The target is an ester cyclase from Actinomycetes: MHQELRDFYRLYLEMVNSHEFARIGEFFHDTIDFNGTSLTRDDMAAWMRGNIAAVPDLWLTADEPIVEGSRLAVRIIISGTPQQEWLGLAPNGATVTFSETAFYEVEEGRFRSIRNLMDMDSLRAQLLA

The starting binder is a nanobody (VHH) of 124 residues: QVQLVESGGGLVQTGDSLRLSCAASGRTSSPPVMGWFRQAPGKERELVAAILLESGSTYYADFAKGRFTISRDNAKNMLYLRMSSLKPEDTAVYYCAAANLFGDVGDPRYYAYWGQGTQVTVSS

Folding the sequences together gives this model.
């Protein structure tokens, strides 16, 4: 059901924004295909923890997901104030805001694949200023 | 700023083994992926092997499967590539690389840091 996937995505973002990464198994299979590469849920949790360590006020909001069958397409707005090197970029004290576009496949109530693209040009411009 | 320095390249004969090393230095937020790429004259840079920091999972190009082994010593900030059963077509400059993002490990656009390369030449 499309509403079930929208509810699933809302709960997923709540988990990410509350930093409850021990709950990652509620949203991710043991392994997922991330941009063509097989990652474990522990790889994903470590990635998310690393982002929070670099950007403690990191916050994600999303437009309403576009849903078709078991797939979602989502535009995400990311904001935060990097406190250390993040994504290869040094902090400059600025609070940054930039977008991510992501496509997901959900299988048996958990993410099976993610294809994303972050607007790194915008992030670089804000941190290099 | 992370600096990557490769070593261990050289001239070898068909069938030989060689181990490449990559020393990482400088400050970084632990990159999730490290890898080896190679570039032969007149060709584009291509993945040889990659390794994920957290899981230790490895990925190999088809030509490397069964012949090459990637490994990392996190305590020493070293990345290694053991190459065996070397062939003339393995002749290339080999590059160490690190990515700050998860992505297609075979796509060099996801790698933010690159070494200057070490030449490997395999004679017949």
């Amino acid at each position: 059901m499309h509403q079930e996937l929208r509810d699933f995505y809302r709960l997923y973002l709540e988990m990410v924004n509350s930093h409850e990464f021990a709950r990652i198994g509620e949203f991710f299979h043991d392994t997922i295909d991330f941009n063509g590469t097989s990652l474990t849920r522990d790889d994903m949790a470590a990635w998310m923890r690393g982002n929070i360590a670099a950007v403690p006020d990191l916050w994600l909001t999303a437009d309403e997901p576009i849903v078709e069958g078991s797939r979602l397409a989502v535009r995400i707005i990311i904001s935060g104030t990097p406190q250390q090197e993040w994504l290869g970029l040094a902090p400059n004290g600025a609070t940054v805001t930039f977008s991510e576009t992501a496509f997901y496949e959900v299988e048996e109530g958990r993410f099976r694949s993610i294809r994303n693209l972050m607007d790194m040009d915008s992030l670089r411009a804000q941190l290099l200023a | 700023q992370v600096q990557l320095v490769e070593s261990g390249g050289g001239l070898v004969q068909t069938g030989d083994s060689l181990r490449l090393s990559c020393a990482a230095s400088g400050r970084t937020s632990s990159p999730p992926v490290m890898g080896w790429f190679r570039q032969a004259p007149g060709k584009e840079r291509e993945l040889v092997a990659a390794i994920l920091l957290e899981s230790g999972s490895t990925y190999y190009a088809d030509f490397a499967k069964g012949r090459f082994t990637i490994s990392r010593d996190n305590a020493k900030n070293m990345l290694y590539l053991r190459m065996s059963s070397l062939k003339p077509e393995d002749t290339a400059v080999y590059y160490c690389a690190a990515a700050n993002l998860f992505g297609d490990v075979g796509d060099p656009r996801y790698y933010a840091y690159w070494g200057q390369g070490t030449q490997v030449t395999v004679s017949s």

The site combines a hydrophobic patch, formed by target Phe34, Leu39, Trp47, Leu87 and Met120, with polar partners at target Asn35, Thr37, Asp43 and Glu85. The binder's CDR3 loop sets Leu101 and Phe102 against the patch, and the backbone that follows hydrogen-bonds to target Asn35 and Thr37. CDR2 meets the helix carrying target Asp43, while CDR1 reaches target Trp47. Numbering is sequential along each chain and follows no antibody scheme. All structures and binding effects here come from computation, not experiment.

## Candidate 1: L52D/G103L/D104E

Is L52D/G103L/D104E worth synthesizing for tighter binding? No, it is predicted to bind far worse than the starting design.

At the start, binder Leu52 rests against target Leu39, while the backbones of binder Gly103 and Asp104 hydrogen-bond to target Thr37 and Asn35, respectively. The candidate cannot be placed reliably on the target. A charge beside a hydrophobic residue may be costly, or the larger side chains may disturb CDR3, but the three changes cannot be separated. The starting design remains the current lead.

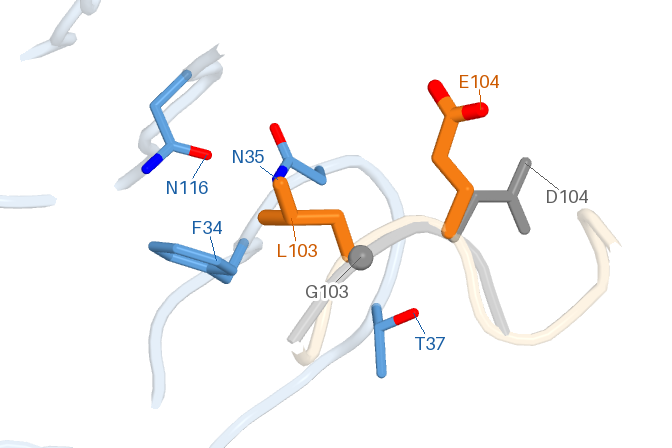
G103L/D104E laid onto the earlier design's pose, with old side chains in gray, new ones in orange, and target Phe34, Asn35, Thr37 and Asn116 in blue. Here and below, any dashes link polar atoms that lie close in one sampled model; a bond that most other predictions lack is treated as absent in the text.

## Candidate 2: G106S

Would G106S help or hurt the interaction? Neither, really: predicted binding stays about the same.

Neither glycine nor serine at this CDR3 position keeps a lasting contact with the target, which probably explains the indifference. The change is not kept.

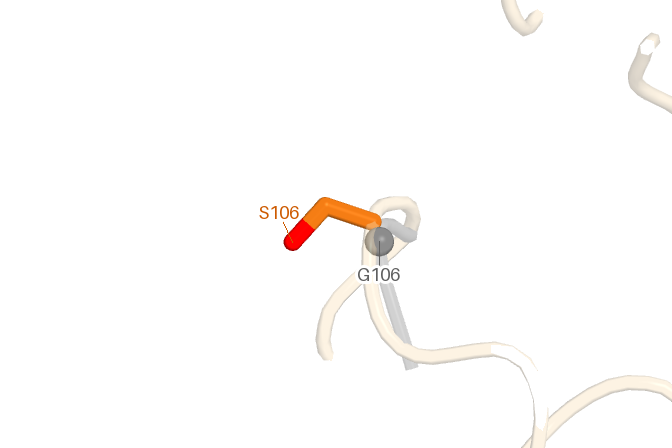
G106S, with no target residue near enough to draw.

## Candidate 3: S55I

Is S55I better, worse or the same as the current lead? Far worse, by prediction.

Binder Ser55, in CDR2, hydrogen-bonds to target Asp43 through both its backbone and its side chain. With isoleucine, no dependable binding arrangement emerges. The likely reason is that a bulky hydrocarbon cannot replace a hydroxyl as the partner of a carboxylate. Ser55 stays.

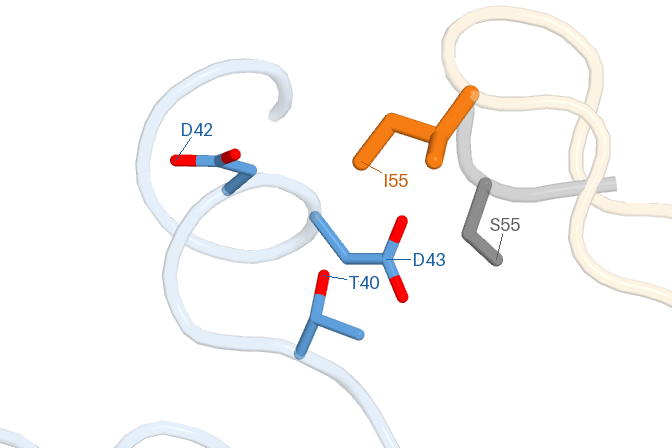
S55I with target Thr40, Asp42 and Asp43.

## Candidate 4: T28R/E54V

How does T28R/E54V affect recognition of the target? Predicted recognition suffers.

In CDR1, binder Thr28 only grazes target Glu85, and arginine only grazes target Gln84. In CDR2, binder Glu54 lies against target Asp43 and Ala46, whereas valine meets Asp42 and Ala46. Binder Leu52 and Tyr113 gain packing, but binder Leu101 loses target Met120. These mixed shifts give no clear cause, and both changes are dropped.

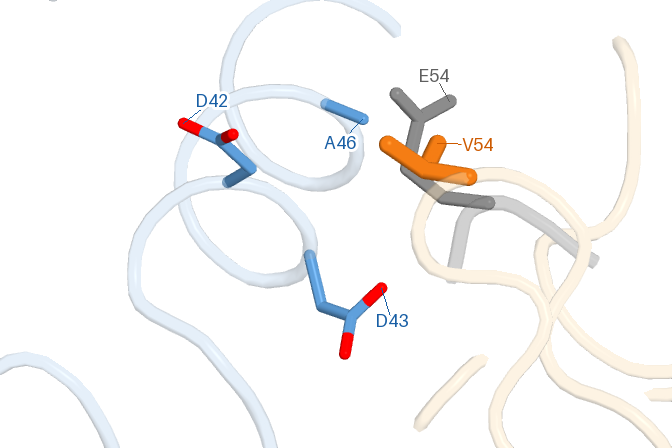
E54V with target Asp42, Asp43 and Ala46.

## Candidate 5: P32Y/G103H

Is P32Y/G103H a help, a hindrance or neither? A help to predicted binding.

Binder Tyr32, in CDR1, leans on target Trp47 as the proline does. In CDR3, His103 keeps glycine's backbone hydrogen bond to target Thr37 and adds packing against target Asn35. The larger side chains may cover enough surface to outweigh a lost contact between binder Leu101 and target Met120, though this candidate cannot divide the credit. It becomes the current lead.

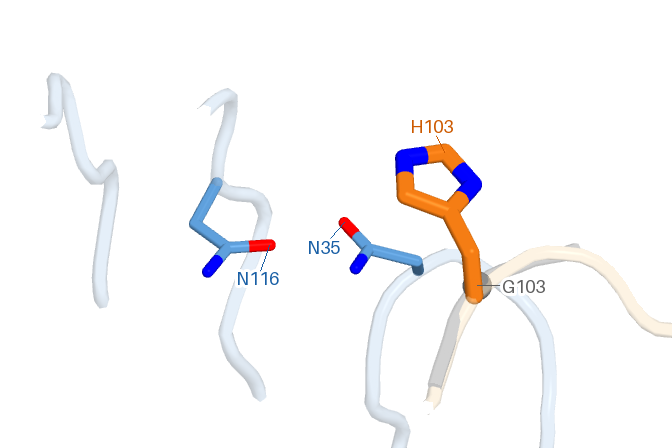
G103H with target Asn35 and Asn116.

## Candidate 6: F102L

What happens to predicted affinity with F102L? It rises.

Binder Phe102 touches target Phe34, Leu39, Asp43 and Trp47. Leucine keeps the hydrophobic partners and leaves Asp43, which gains a hydrogen bond from binder Ser57. Binder His103 also bonds to the backbone of target Asn116, and binder Asn100 reaches target Gly88, although binder Gln1 and Glu54 lose contacts. The smaller side chain plausibly fills the patch while letting nearby polar groups settle closer. F102L is carried forward.

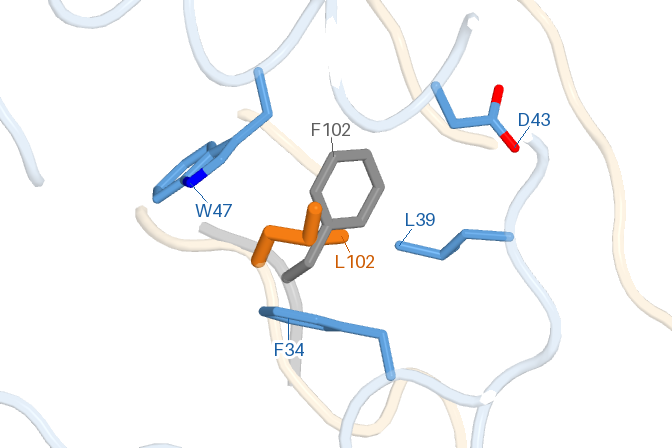
F102L with target Phe34, Leu39, Asp43 and Trp47.

## Candidate 7: G106S

Is G106S worth synthesizing on the current lead? Probably not; predicted binding looks unchanged.

Even with its CDR3 neighbours altered, binder position 106 forms no persistent target contact as either residue. The current lead keeps its glycine.

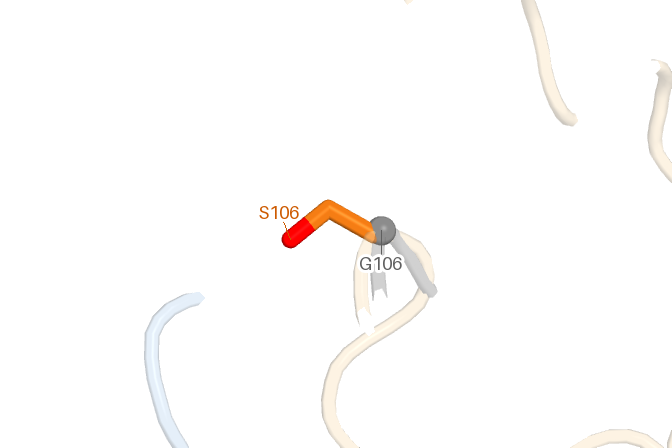
G106S, with no target residue within drawing range.

## Candidate 8: N100S/L102F

Would N100S/L102F help or hurt the interaction? It is predicted to hurt.

Binder Asn100 contacts target Leu87 and Gly88, but serine keeps only Leu87. The restored binder Phe102 touches target Trp47 without leucine's contacts to Phe34 and Leu39. Binder Ser57 loses its bond to target Asp43, although binder Leu52 and Ser55 regain contacts. This agrees with the preference for leucine in candidate 6, but N100S may contribute too. Neither change is kept.

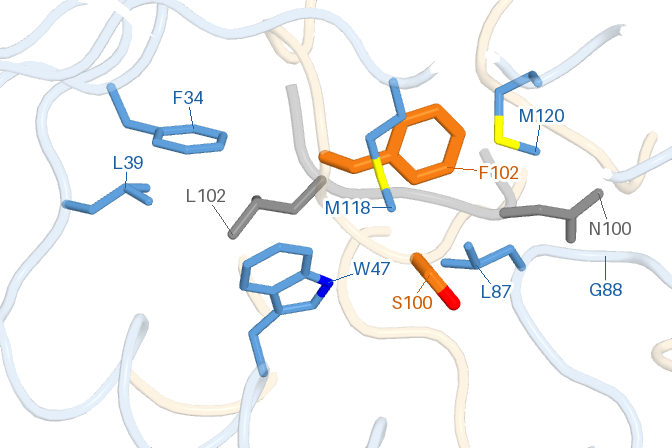
N100S/L102F with target Phe34, Leu39, Trp47, Leu87, Gly88, Met118 and Met120.

## Candidate 9: Y32M/L52F/S55T

Is Y32M/L52F/S55T better, worse or the same for binding? About the same, as computed.

Binder Met32 still covers target Trp47 but lacks tyrosine's hydrogen bond to that residue's backbone. Binder Phe52 meets target Asp43 as leucine does, and binder Thr55 preserves the hydrogen bond to Asp43 while its packing shifts to Asp42. Among other exchanges, binder Glu54 gains a salt bridge to target Arg49, and binder Tyr59 loses its bond to target Ser38. Each change may retain the chemistry that matters, or gains and losses may cancel. The current lead stands.

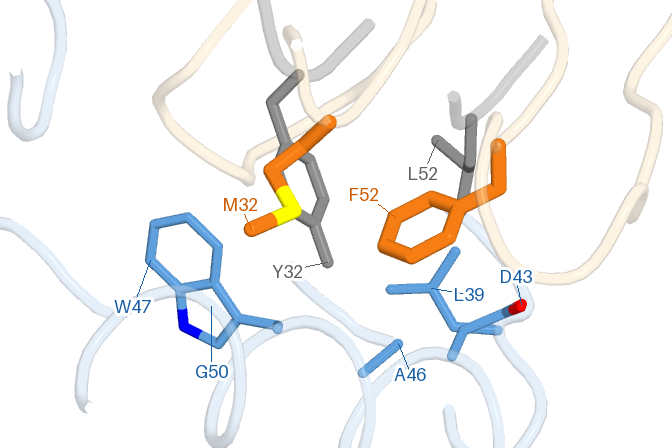
Y32M/L52F with target Leu39, Asp43, Ala46, Trp47 and Gly50.

## Candidate 10: S55T/L101M/G106S

What does S55T/L101M/G106S do to recognition of the target? Modelled recognition improves.

Binder Thr55, like serine, offers a hydroxyl to target Asp43 and sits against it. In CDR3, Leu101 contacts target Met120, whereas the more flexible methionine lies on target Trp47. Binder His103 gains a hydrogen bond to target Asn35. Binder Ser106 still has no stable partner and makes little difference alone, so the gain probably comes from one or both of the other changes. All three are carried forward.

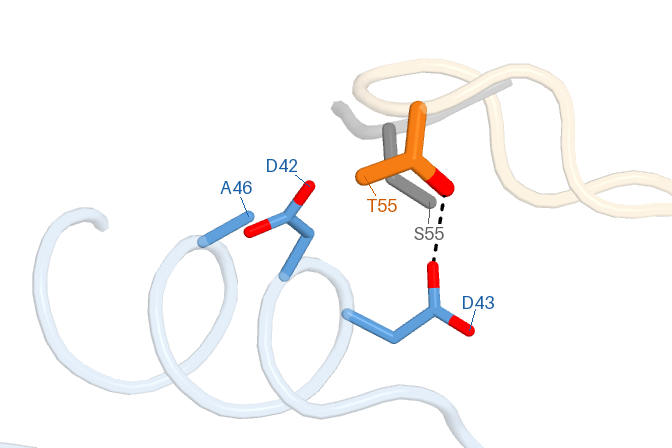
S55T with target Asp42, Asp43 and Ala46.

## Candidate 11: E54G/V105A

What is the verdict on E54G/V105A: help, hindrance or neither? A hindrance to predicted binding.

Binder Glu54 presses against target Ala46, which glycine hardly reaches. In CDR3, Ala105 keeps the backbone hydrogen bond to target Thr37 but loses valine's packing there. Both changes remove contact surface, and new contacts from binder Tyr59 to target Leu39 and Asp43 apparently do not compensate. The pair is set aside.

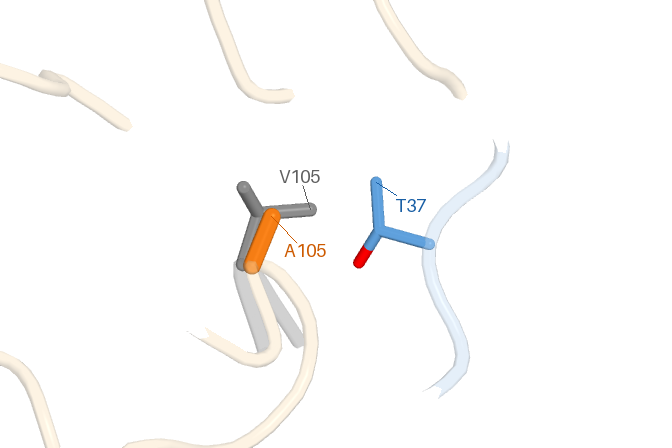
V105A with target Thr37.

## Candidate 12: L52K

How does predicted affinity respond to L52K? It falls sharply.

In the current lead, binder Leu52 sits against target Asp43, so lysine might seem to offer a salt bridge. Yet the candidate finds no convincing fit. This position also borders target Leu39 in several designs, and burying a charge there may cost more than an ion pair returns. That reading fits the tolerated phenylalanine of candidate 9 and the poor result with aspartate in candidate 1, though both come with other changes. Leu52 stays.

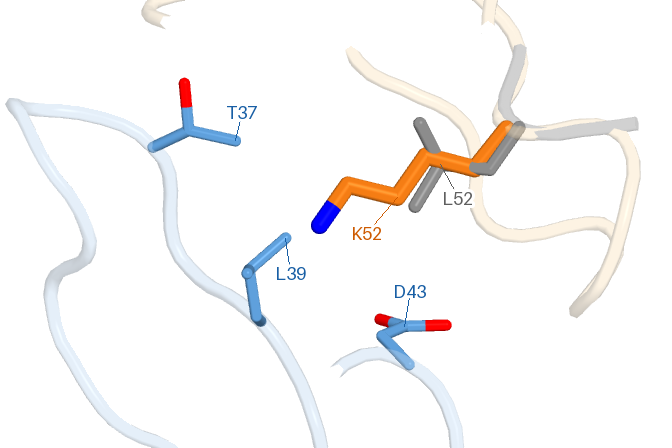
L52K laid onto the earlier design's pose, with target Thr37, Leu39 and Asp43.

## Candidate 13: P31T/S57K/H103F

If tighter binding is the goal, is P31T/S57K/H103F worth making? No, it is expected to bind far worse.

Binder position 31, in CDR1, has no regular partner either way. Binder Lys57 loses serine's hydrogen bond to target Asp43 and merely brushes it and Ser38. Binder Phe103 retains the packing on target Asn35 and the backbone bond to Thr37, but its ring cannot make histidine's hydrogen bonds to Asn35 and Asn116. Lost polar contacts are a likely cause, though no single change can be blamed. None is kept.

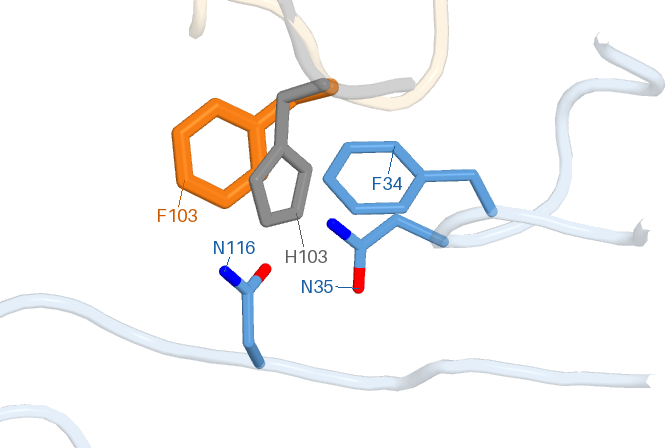
H103F with target Phe34, Asn35 and Asn116.

## Candidate 14: Y59P/D104G/V105T

Would Y59P/D104G/V105T help or hurt? It helps the modelled interaction.

Binder Pro59, in CDR2, stays against target Thr37 but gives up tyrosine's bond to the backbone of Ser38. Binder Gly104, like the aspartate, makes only glancing contact. Binder Thr105 keeps valine's packing and backbone bond to target Thr37 and adds a side-chain hydrogen bond to it. Elsewhere, binder Leu52 regains target Leu39, and binder His103 loses its bond to the backbone of target Asn116. Adding a hydroxyl while keeping valine's shape is a plausible source of the gain, but it is not tested alone. This candidate becomes the current lead.

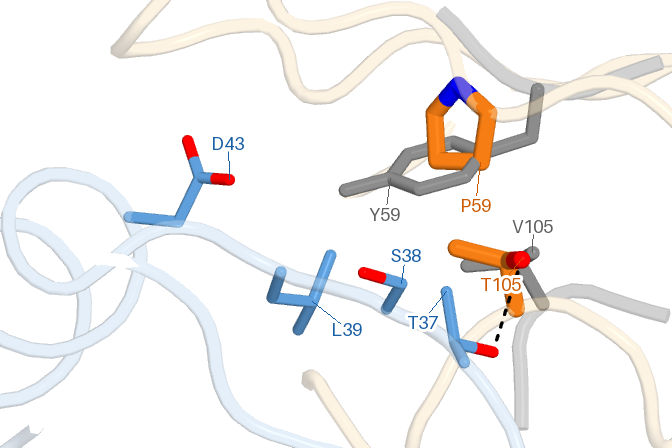
Y59P/V105T with target Thr37, Ser38, Leu39 and Asp43.

## Candidate 15: S57M/L102M/Y110M

Is S57M/L102M/Y110M better, worse or the same as the current lead? Its predicted binding is much worse.

Before the changes, binder Ser57 hydrogen-bonds to target Asp43, binder Leu102 nestles among target Phe34, Leu39 and Trp47, and binder Tyr110, in CDR3, skims target Leu117. The candidate's placement is too uncertain to read new contacts. Methionine lacks serine's hydroxyl and leucine's branched shape, and either loss could matter. The current lead is unchanged.

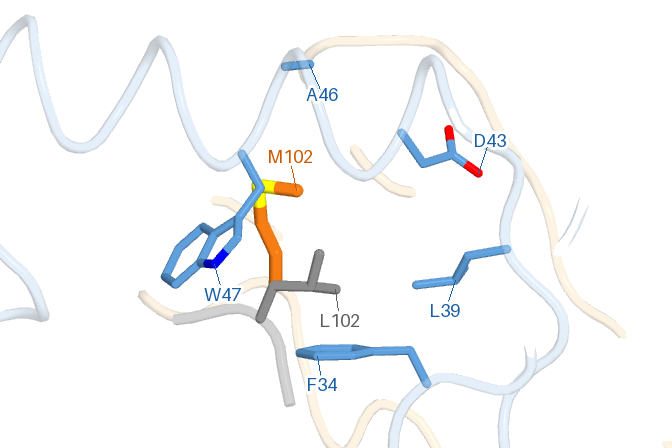
L102M laid onto the earlier design's pose, with target Phe34, Leu39, Asp43, Ala46 and Trp47.

## Candidate 16: H103G

How does H103G affect recognition of the target? Predicted recognition suffers greatly.

Binder His103 now hydrogen-bonds to target Asn35 and Asn116 and lies against Asn35. Glycine scarcely reaches target Phe34 and Asn35, and a new bond from binder Tyr110 to the backbone of target Asn116 does not rescue it. This single change isolates the histidine's value, which probably lies in combining packing with hydrogen bonding. His103 stays.

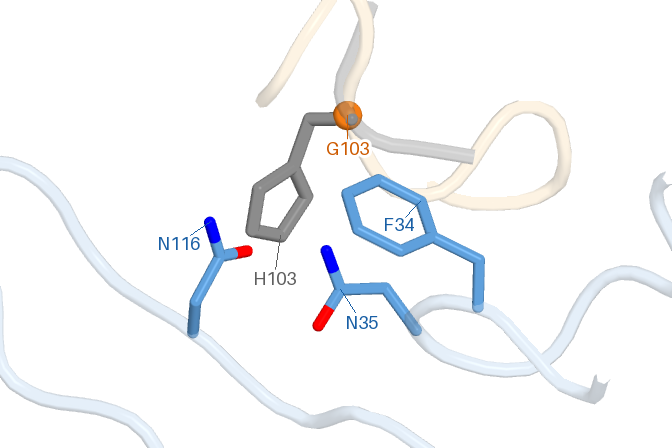
H103G with target Phe34, Asn35 and Asn116.

## The resulting design

The best design overall is candidate 14, predicted to bind far better than the start and with a confidently modelled interface. It carries P32Y/S55T/Y59P/L101M/F102L/G103H/D104G/V105T/G106S.

Its sequence is: QVQLVESGGGLVQTGDSLRLSCAASGRTSSPYVMGWFRQAPGKERELVAAILLETGSTPYADFAKGRFTISRDNAKNMLYLRMSSLKPEDTAVYYCAAANMLHGTSDPRYYAYWGQGTQVTVSS

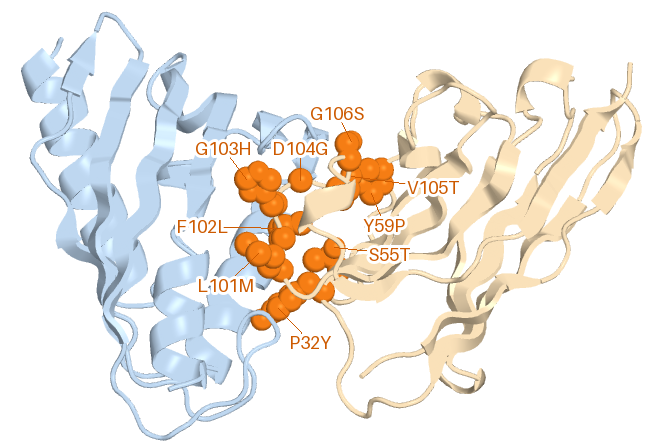
The whole final complex, with the target in pale blue, the binder in pale orange and the side chains that differ from the start as orange spheres.

## What this target wants

In the binder's CDR3, the predictions favor hydrophobic side chains followed by polar ones. The clearest preferences, each backed by a single change, are leucine over phenylalanine at 102, against target Phe34, Leu39 and Trp47, and histidine over glycine at 103, beside target Asn35 and Asn116. Binder Met101 on target Trp47 and Met120, and binder Thr105 on target Thr37, are favored only as parts of combined changes. Position 106 appears to matter little.

In CDR2, the predictions favor small hydroxyl side chains facing target Asp43, with serine or threonine at 55 and serine at 57, alongside a hydrophobic residue at 52. In CDR1, Tyr32 covers target Trp47, while binder Arg27 and Ser29 pair with target Glu85, though neither of those two is varied.

The predictions argue against a charge at binder position 52, even with an acid nearby, against swapping the hydroxyl at 55 for hydrocarbon, and against removing the histidine at 103. Less directly, they also disfavor long side chains at 57 and trimming away the packing at 54 and 105.